The starting design is a nanobody that sits against a largely helical face of ribosomal protein L7Ae, a 50S subunit protein from Candidatus Woesearchaeota.

Target sequence: MVGKEISKEMVDKVLEAIEIAKTTGKIKKGTNETTKAVERGTAKLVAVAKDASPPEIVMHIPLLSEEKGILCVEIPSKEALGASAGIDVPTASVAIVQEGEAKKLIKEIVEKNKPAKKEEAQKEEAQKEEKKTE

Starting nanobody: DVQLVESGGGLVQPGGSLRLSCAASGFVSGLEFMGWFRQAPGKEREFIGAIVVDIGFTFYAVSEKGRFTISRDNSKNTLYLQMNSLRPEDTAVYYCAAFREDVYRGVTEYYWGQGTLVTVSS

Co-folded model of the target and the binder:
Amino acid sequence: MVGKEISKEMVDKVLEAIEIAKTTGKIKKGTNETTKAVERGTAKLVAVAKDASPPEIVMHIPLLSEEKGILCVEIPSKEALGASAGIDVPTASVAIVQEGEAKKLIKEIVEKNKPAKKEEAQKEEAQKEEKKTE
Amino acid sequence: DVQLVESGGGLVQPGGSLRLSCAASGFVSGLEFMGWFRQAPGKEREFIGAIVVDIGFTFYAVSEKGRFTISRDNSKNTLYLQMNSLRPEDTAVYYCAAFREDVYRGVTEYYWGQGTLVTVSS
């Protein structure tokens, strides 16, 4: 699982939000830049492709996003995700870092798809299990 | 081209410990992910865990949590796997892997070592 499973209608809204943020705000494209945006806490919404290849390259993103309280959603197609980000090739992940004109849309997506609330307990367990190896 | 060379495998008794190393050389700039996989005879290759190179974040397959620790020496481009409380079921060839993403070409470059054998037996 590379992110929260969401309805097809919500997938379309996420892709639209990415397109709007690309032109009116700011997005980050690709696994490395998405990871940095999540780790720094600047990501507002993260999308990860279910068909990423190899899948291990994106496995950390939902874990890190949960630690940072950032919604990470699953998009079925890396081709669709790339297209929404304005790239002519598939992409495994995208982060919205400035909403631009997508602010209301992103707020709706996040509110309808919030993770279950155990923020302090989940943060504590995730940090203990990761034990430092930085 | 990136070359990965594993070392540190060998014979160890159940309950013992072993530390594997993976030295990366060649064009290592831009590697994003380094990790460990293993393959027991007659079984599929199994993911163990990995480190995200740029931020040092480690993560593990659920089944290996608590016994194995991954670390990396950035100055030497060397990845380590510390294995504790070893069981006969851990007998396998252990592979180091690394990945580099090229976002604008839509490709991920994959690199694998030749593996190092770990045998856990009395």

Both chains are numbered sequentially, without an antibody scheme. The binder's CDR1 and framework residues F37 and F47 gather around target E56, CDR2 lies across target E39 and the helix bearing H60, and CDR3 reaches target K29 to T31, P54 and I57. All structures and effects on binding here are predictions, not measurements. Each variant is compared with the parent sequence, the best design up to that point.

## Variant 1: G56N

G56N adds a side chain at a CDR2 position that has no steady contact with the target. The calculation is indifferent to it. The asparagine finds no lasting partner either, which probably explains the result, and the edit is not kept.

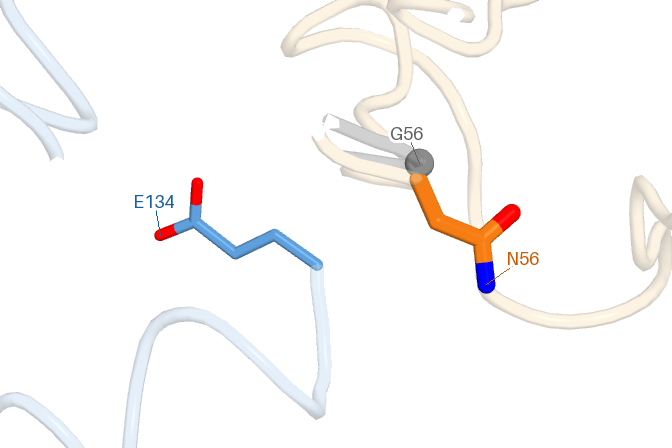
G56N with target E134, showing the old residue in gray, the new in orange and the target in blue. The close-ups each come from a single predicted structure, whose polar contacts are dashed; the description keeps to bonds found in a majority of the models.

## Variant 2: Y104E

Y104E replaces a CDR3 tyrosine that only grazes target K29 and V89. The variant comes out level with the parent sequence, which stays. The glutamate brushes target I87 and V89, while binder F57 loses target L63 and binder E101 loses a hydrogen bond to target T31. Position 104 appears too peripheral for its ring to matter much.

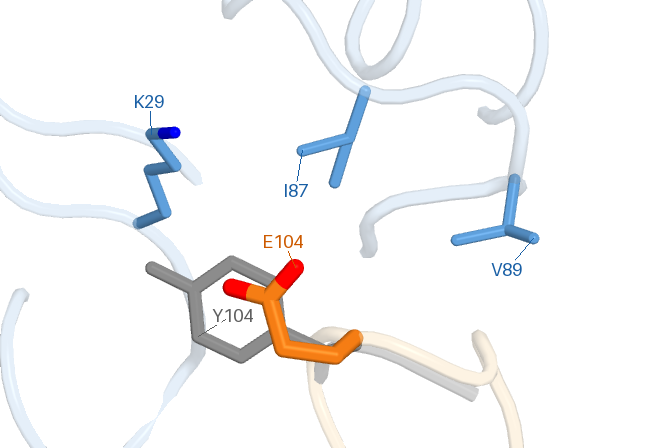
Y104E beside target K29, I87 and V89.

## Variant 3: D54S, F59I, T108Y

In CDR2, D54S changes a residue that skims target N32 and K36, and F59I one that rests on M59 and H60. T108Y enlarges a CDR3 contact with target P54. The set is neither favored nor disfavored, and is dropped. Binder I59 keeps both partners, Y108 adds target I57, and S54 still skims N32. An aliphatic group seems able to stand in for the ring at 59, at least in this company.

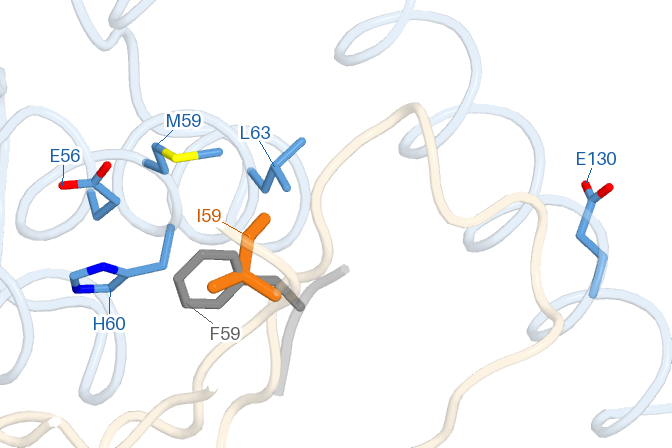
F59I with target E56, M59, H60 and L63.

## Variant 4: V52I

V52I adds one carbon to a CDR2 side chain lying against target H60. The calculation favors it, and it enters the parent sequence. Isoleucine has the same partner, so no new contact explains the gain, though it may fill the space beside the histidine more snugly.

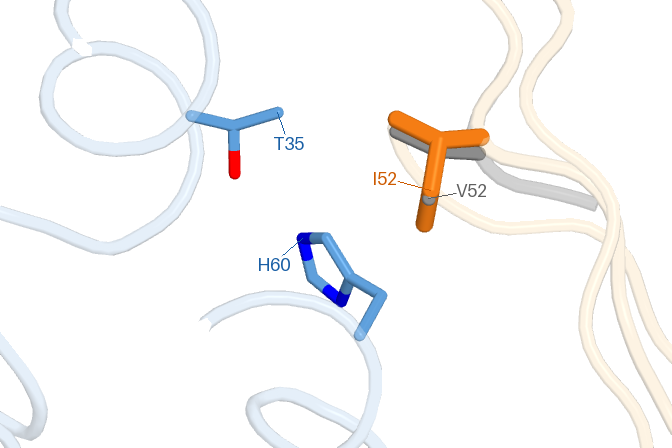
V52I beside target T35 and H60.

## Variant 5: V103G

V103G removes the CDR3 side chain that covers target K29 and G30. This edit is disfavored, so valine stays. Glycine makes no steady contact, and binder F99 also slips off target P54. Stripping the side chain entirely may both uncover the patch and make the loop too flexible.

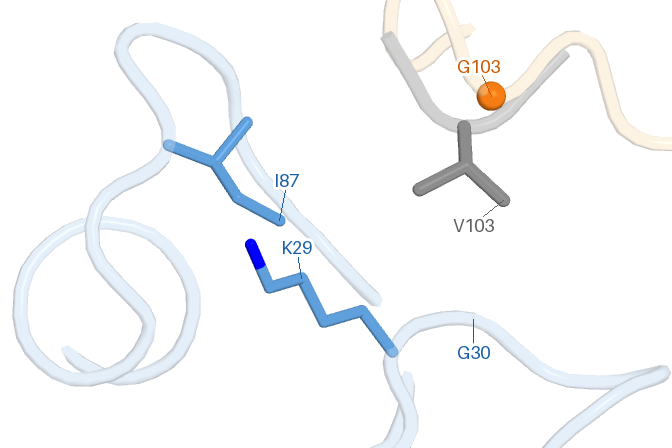
V103G with target K29, G30 and I87.

## Variant 6: I55R

I55R puts a long, positive side chain where CDR2 leans on target T35 and E39. It is strongly disfavored by the calculation. The arginine lies against target K36 and R40, the pose shifts, and binder I52 leaves target H60. Repulsion from R40 is a plausible contributor, along with the loss of a compact nonpolar contact.

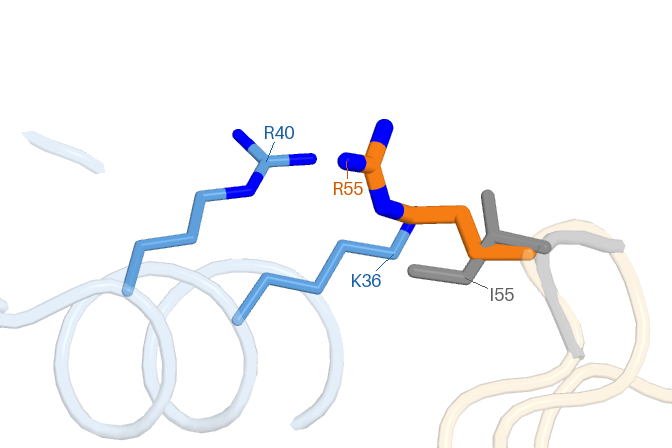
I55R near target K36 and R40, with the old binder laid onto the new pose.

## Variant 7: F99D

F99D swaps in a carboxylate for the CDR3 ring that sits on target P54 and I57. The calculation disfavors the exchange. Aspartate hydrogen-bonds to target N32 instead, and the binder moves, taking its F47 off target E56 and M59. Proline and isoleucine offer a charge little to pair with, which may be why it settles elsewhere.

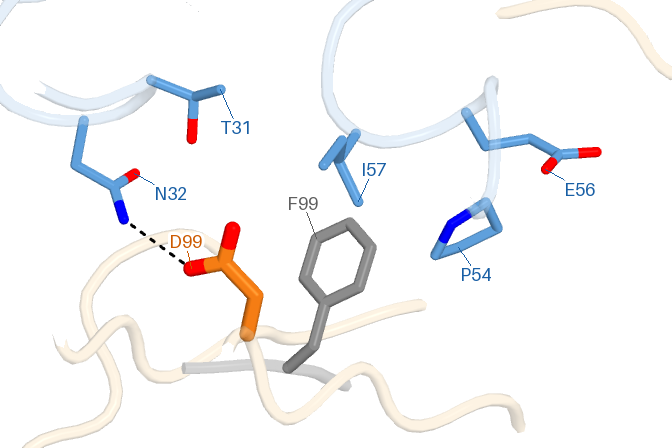
F99D among target T31, N32, P54 and I57.

## Variant 8: I52T, R105I, G106Y, Y110L

I52T alters the contact with target H60, while R105I and G106Y change CDR3 residues at the fringe of target V89. Y110L replaces a tyrosine that touches target P54 and hydrogen-bonds to the S53 backbone. Together they are strongly disfavored. In a shifted pose, binder Y106 gains target K78, V89 and P90, but T52 and F57 are off H60, and L110 lacks the hydrogen bond. Losing the hold on H60 may outweigh the new contacts, although no edit is isolated.

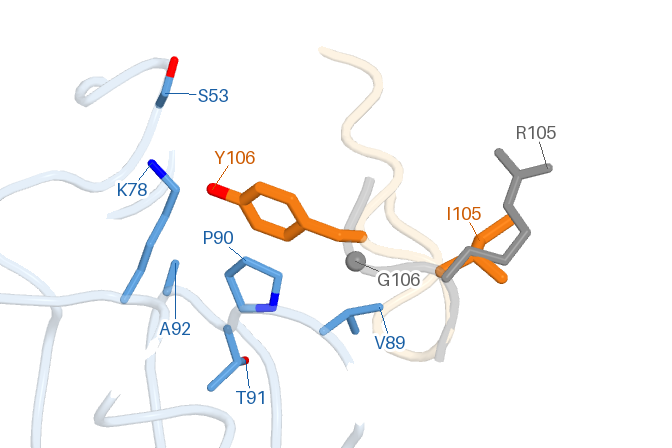
G106Y and R105I with target K78, V89 and P90.

## Variant 9: I52T, F57H, G106W

I52T and F57H change two residues on target H60, the second also spanning L63 and L64. G106W adds bulk where the binder just reaches target V89 and P90. The calculation disfavors this variant by a wide margin. It yields no reliable placement of the binder, so new contacts cannot be read. Making two hydrophobic CDR2 residues more polar is one possible cause.

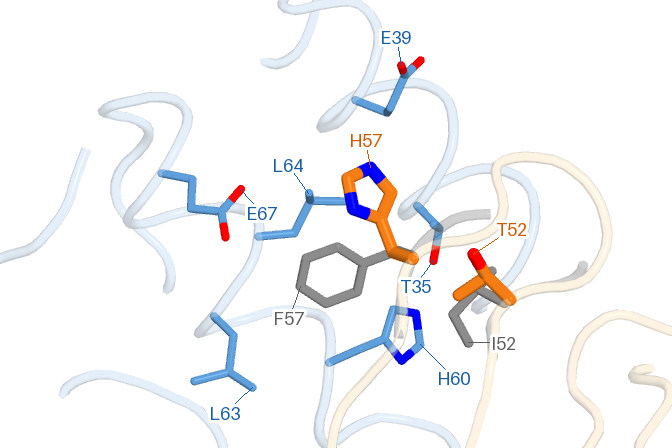
F57H and I52T near target H60, L63 and L64, with the variant laid onto the earlier design's pose.

## Variant 10: E32S, F33K, I52Q, V103Y

In CDR1, E32S and F33K replace contacts with target N32 and E56, respectively. I52Q changes a partner of target H60, and V103Y the cover over K29 and G30. The combination is heavily disfavored. Binder K33 hydrogen-bonds to target T31 and N32, Q52 turns to N32 and T35, and Y103 makes only glancing contacts. The new polar bonds apparently fail to repay the lost packing, but the blame cannot be divided.

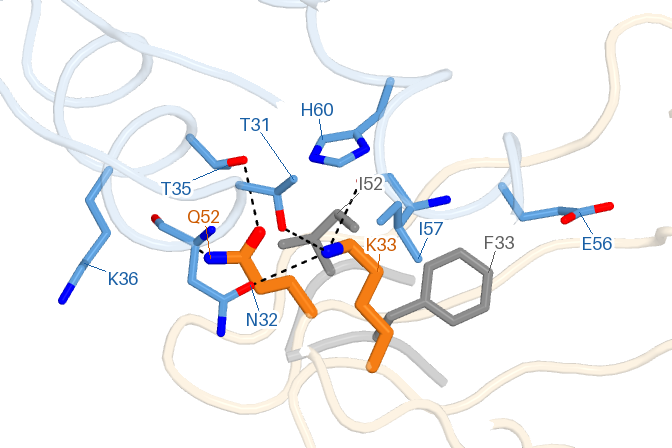
I52Q and F33K with target T31, N32, T35, E56 and H60.

## Variant 11: F99L

F99L puts a smaller hydrophobic residue in place of the ring on target P54 and I57. The calculation sees little difference, and the parent sequence stands. Leucine reaches both residues, suggesting that this contact does not depend on aromaticity.

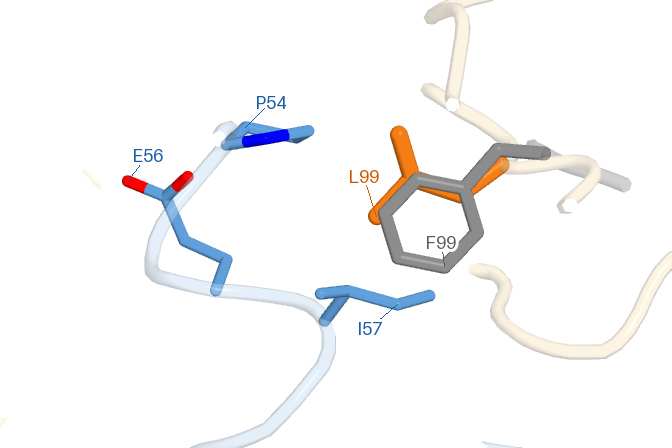
F99L against target P54, E56 and I57.

## Variant 12: F99Q

F99Q replaces the same ring over target P54 and I57 with a neutral amide. Here the variant is strongly disfavored. Glutamine hydrogen-bonds to target T31, and as the pose shifts, binder F33 and F47 lose target E56 and binder I52 loses H60. Taken with aspartate and leucine, this points to polarity at 99, charged or not, as the likely trouble.

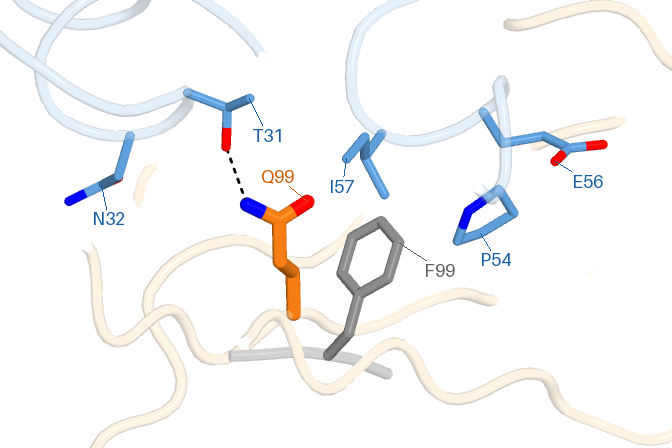
F99Q among target T31, N32, P54 and I57.

## Variant 13: I52T, F57Q, R105I

I52T and F57Q make the CDR2 surface facing target H60, L63 and L64 polar, and R105I changes a faint contact with V89. The calculation strongly disfavors the result. The binder shifts, its Q57 hydrogen-bonding to target E39 and its T52 scarcely reaching N32. Leaving the two leucines without their ring is probably costly, though the edits' effects cannot be separated.

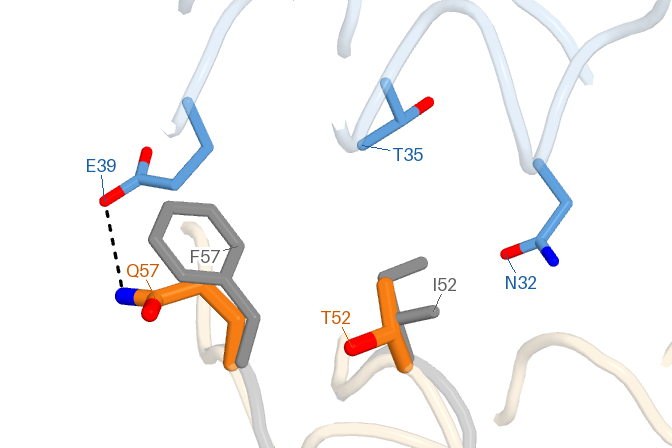
F57Q and I52T near target N32, T35 and E39, with the old binder laid onto the new pose.

## Variant 14: E32L, F99V, Y110L

E32L removes a charge beside target N32, F99V shrinks the residue on P54 and I57, and Y110L replaces the tyrosine at S53 and P54. This set is favored by the calculation and becomes the parent sequence. Binder L32 now lies on both target T31 and N32, V99 keeps I57, and L110 has no steady partner. Only L32 gains contact, making it a plausible but unproven source of the benefit.

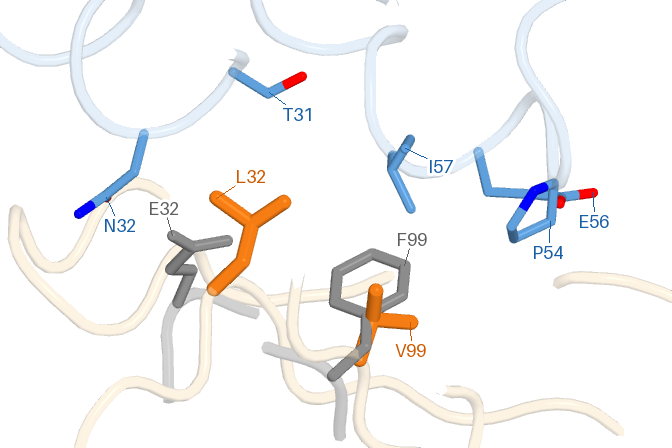
E32L and F99V with target T31, N32, P54 and I57.

## Variant 15: I55V, V99A, Y104E, L110Y

I55V trims the residue on target T35 and E39, and V99A the one on I57. Y104E replaces a ring now touching target I87, while L110Y restores tyrosine where leucine has no steady contact. The calculation favors the combination, and all four edits carry forward.

Binder Y110 spreads over target P54, E56 and I57 and hydrogen-bonds to E56, and V55 adds target K36. Binder A99 and E104 make little or no contact, but T108 gains target I57 and E101 gains a bond to the N32 backbone. A small residue at 99 may let the tyrosine take over that patch, though no variant tests this alone.

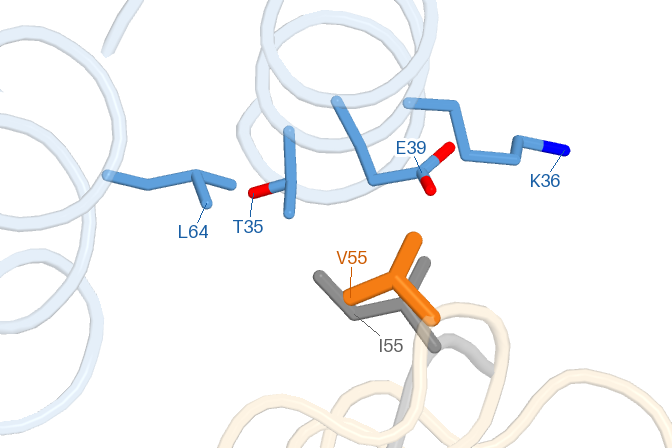
I55V beside target T35, K36 and E39.

## Variant 16: L32Y, D54T, V55E, R105A

L32Y enlarges the contact with target T31 and N32. D54T replaces an aspartate that hydrogen-bonds to target N32 and forms a salt bridge with K36. V55E puts a charge on the residue against target T35, K36 and E39, and R105A shortens one grazing V89. The variant is sharply disfavored. Binder E55 pairs with target R40 but leaves T35 and E39, and T54 keeps the hydrogen bond without the bridge. One new ion pair seemingly cannot offset these losses, though any of the edits may contribute.

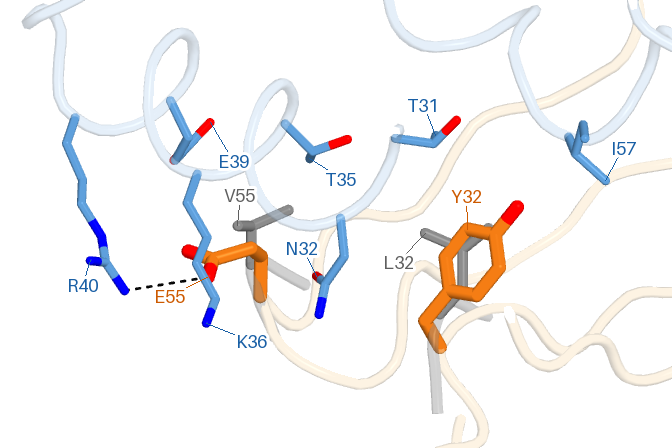
V55E and L32Y with target T31, N32, K36, E39 and R40.

## Variant 17: F57H, E104W, R105G, Y110M

F57H changes the ring over target H60, L63 and L64, and Y110M the ring over P54, E56 and I57. E104W and R105G alter light contacts with target V89. The calculation disfavors them strongly as a group. The pose moves, with binder H57 retaining only target H60 and M110 only P54. Binder W104 reaches target I87 and the G105 backbone bonds to T91, but these edge contacts probably cannot replace two broad aromatic ones.

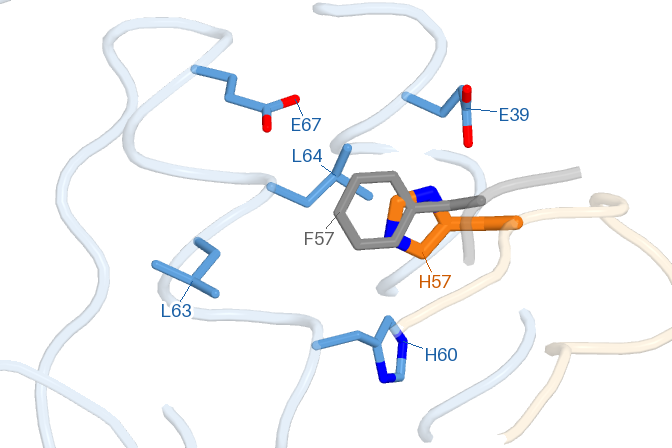
F57H with target H60, L63 and L64.

## Variant 18: V103N

V103N places an amide where valine covers target K29 and G30. The calculation has no clear preference, so valine is retained. Asparagine only brushes target G30 and V89, and binder E101 loses G30. Contacts alone do not explain why this is tolerated when glycine is not; having a side chain may help the loop hold its shape.

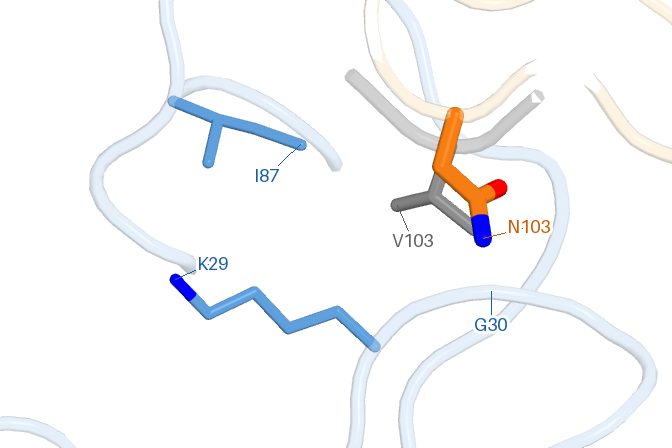
V103N with target K29, G30 and I87.

## The resulting design

Variant 15 is the best overall and is strongly favored over the start by the calculation. It differs by E32L, V52I, I55V, F99A and Y104E, and its interface is predicted with confidence.

Final sequence: DVQLVESGGGLVQPGGSLRLSCAASGFVSGLLFMGWFRQAPGKEREFIGAIIVDVGFTFYAVSEKGRFTISRDNSKNTLYLQMNSLRPEDTAVYYCAAAREDVERGVTEYYWGQGTLVTVSS

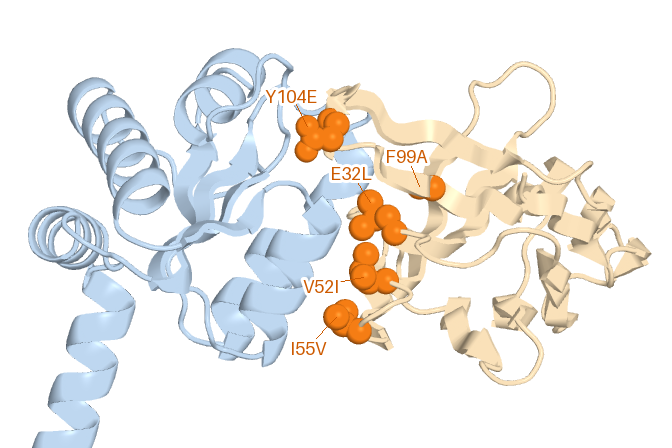
The final complex, with the target pale blue, the binder pale orange and side chains that differ from the start as orange spheres.

The predictions favor a binder that covers the target from P54 to L64 with hydrophobic and aromatic side chains. Binder I52, F57 and F59 surround target H60, with F57 extending to L63 and L64, while binder F33, F37, F47 and Y110 cluster around target E56. Isoleucine is preferred to valine at 52. Position 99 does best when nonpolar, and can be as small as alanine with tyrosine at 110.

Along target K29 to E39, the favored design has leucine at binder position 32, a compact branched residue at 55 and more than glycine at 103. Its polar anchors are D54, on target N32 and K36, and E101, on the T31 and N32 backbone. Several of these preferences rest on combined edits or modelled contacts alone.

The predictions disfavor aspartate or glutamine at 99, arginine at 55, and combinations that put polar residues at 52, 55 or 57. Extra hydrogen bonds or added bulk at 104 to 106 do not rescue designs that give up the central packing.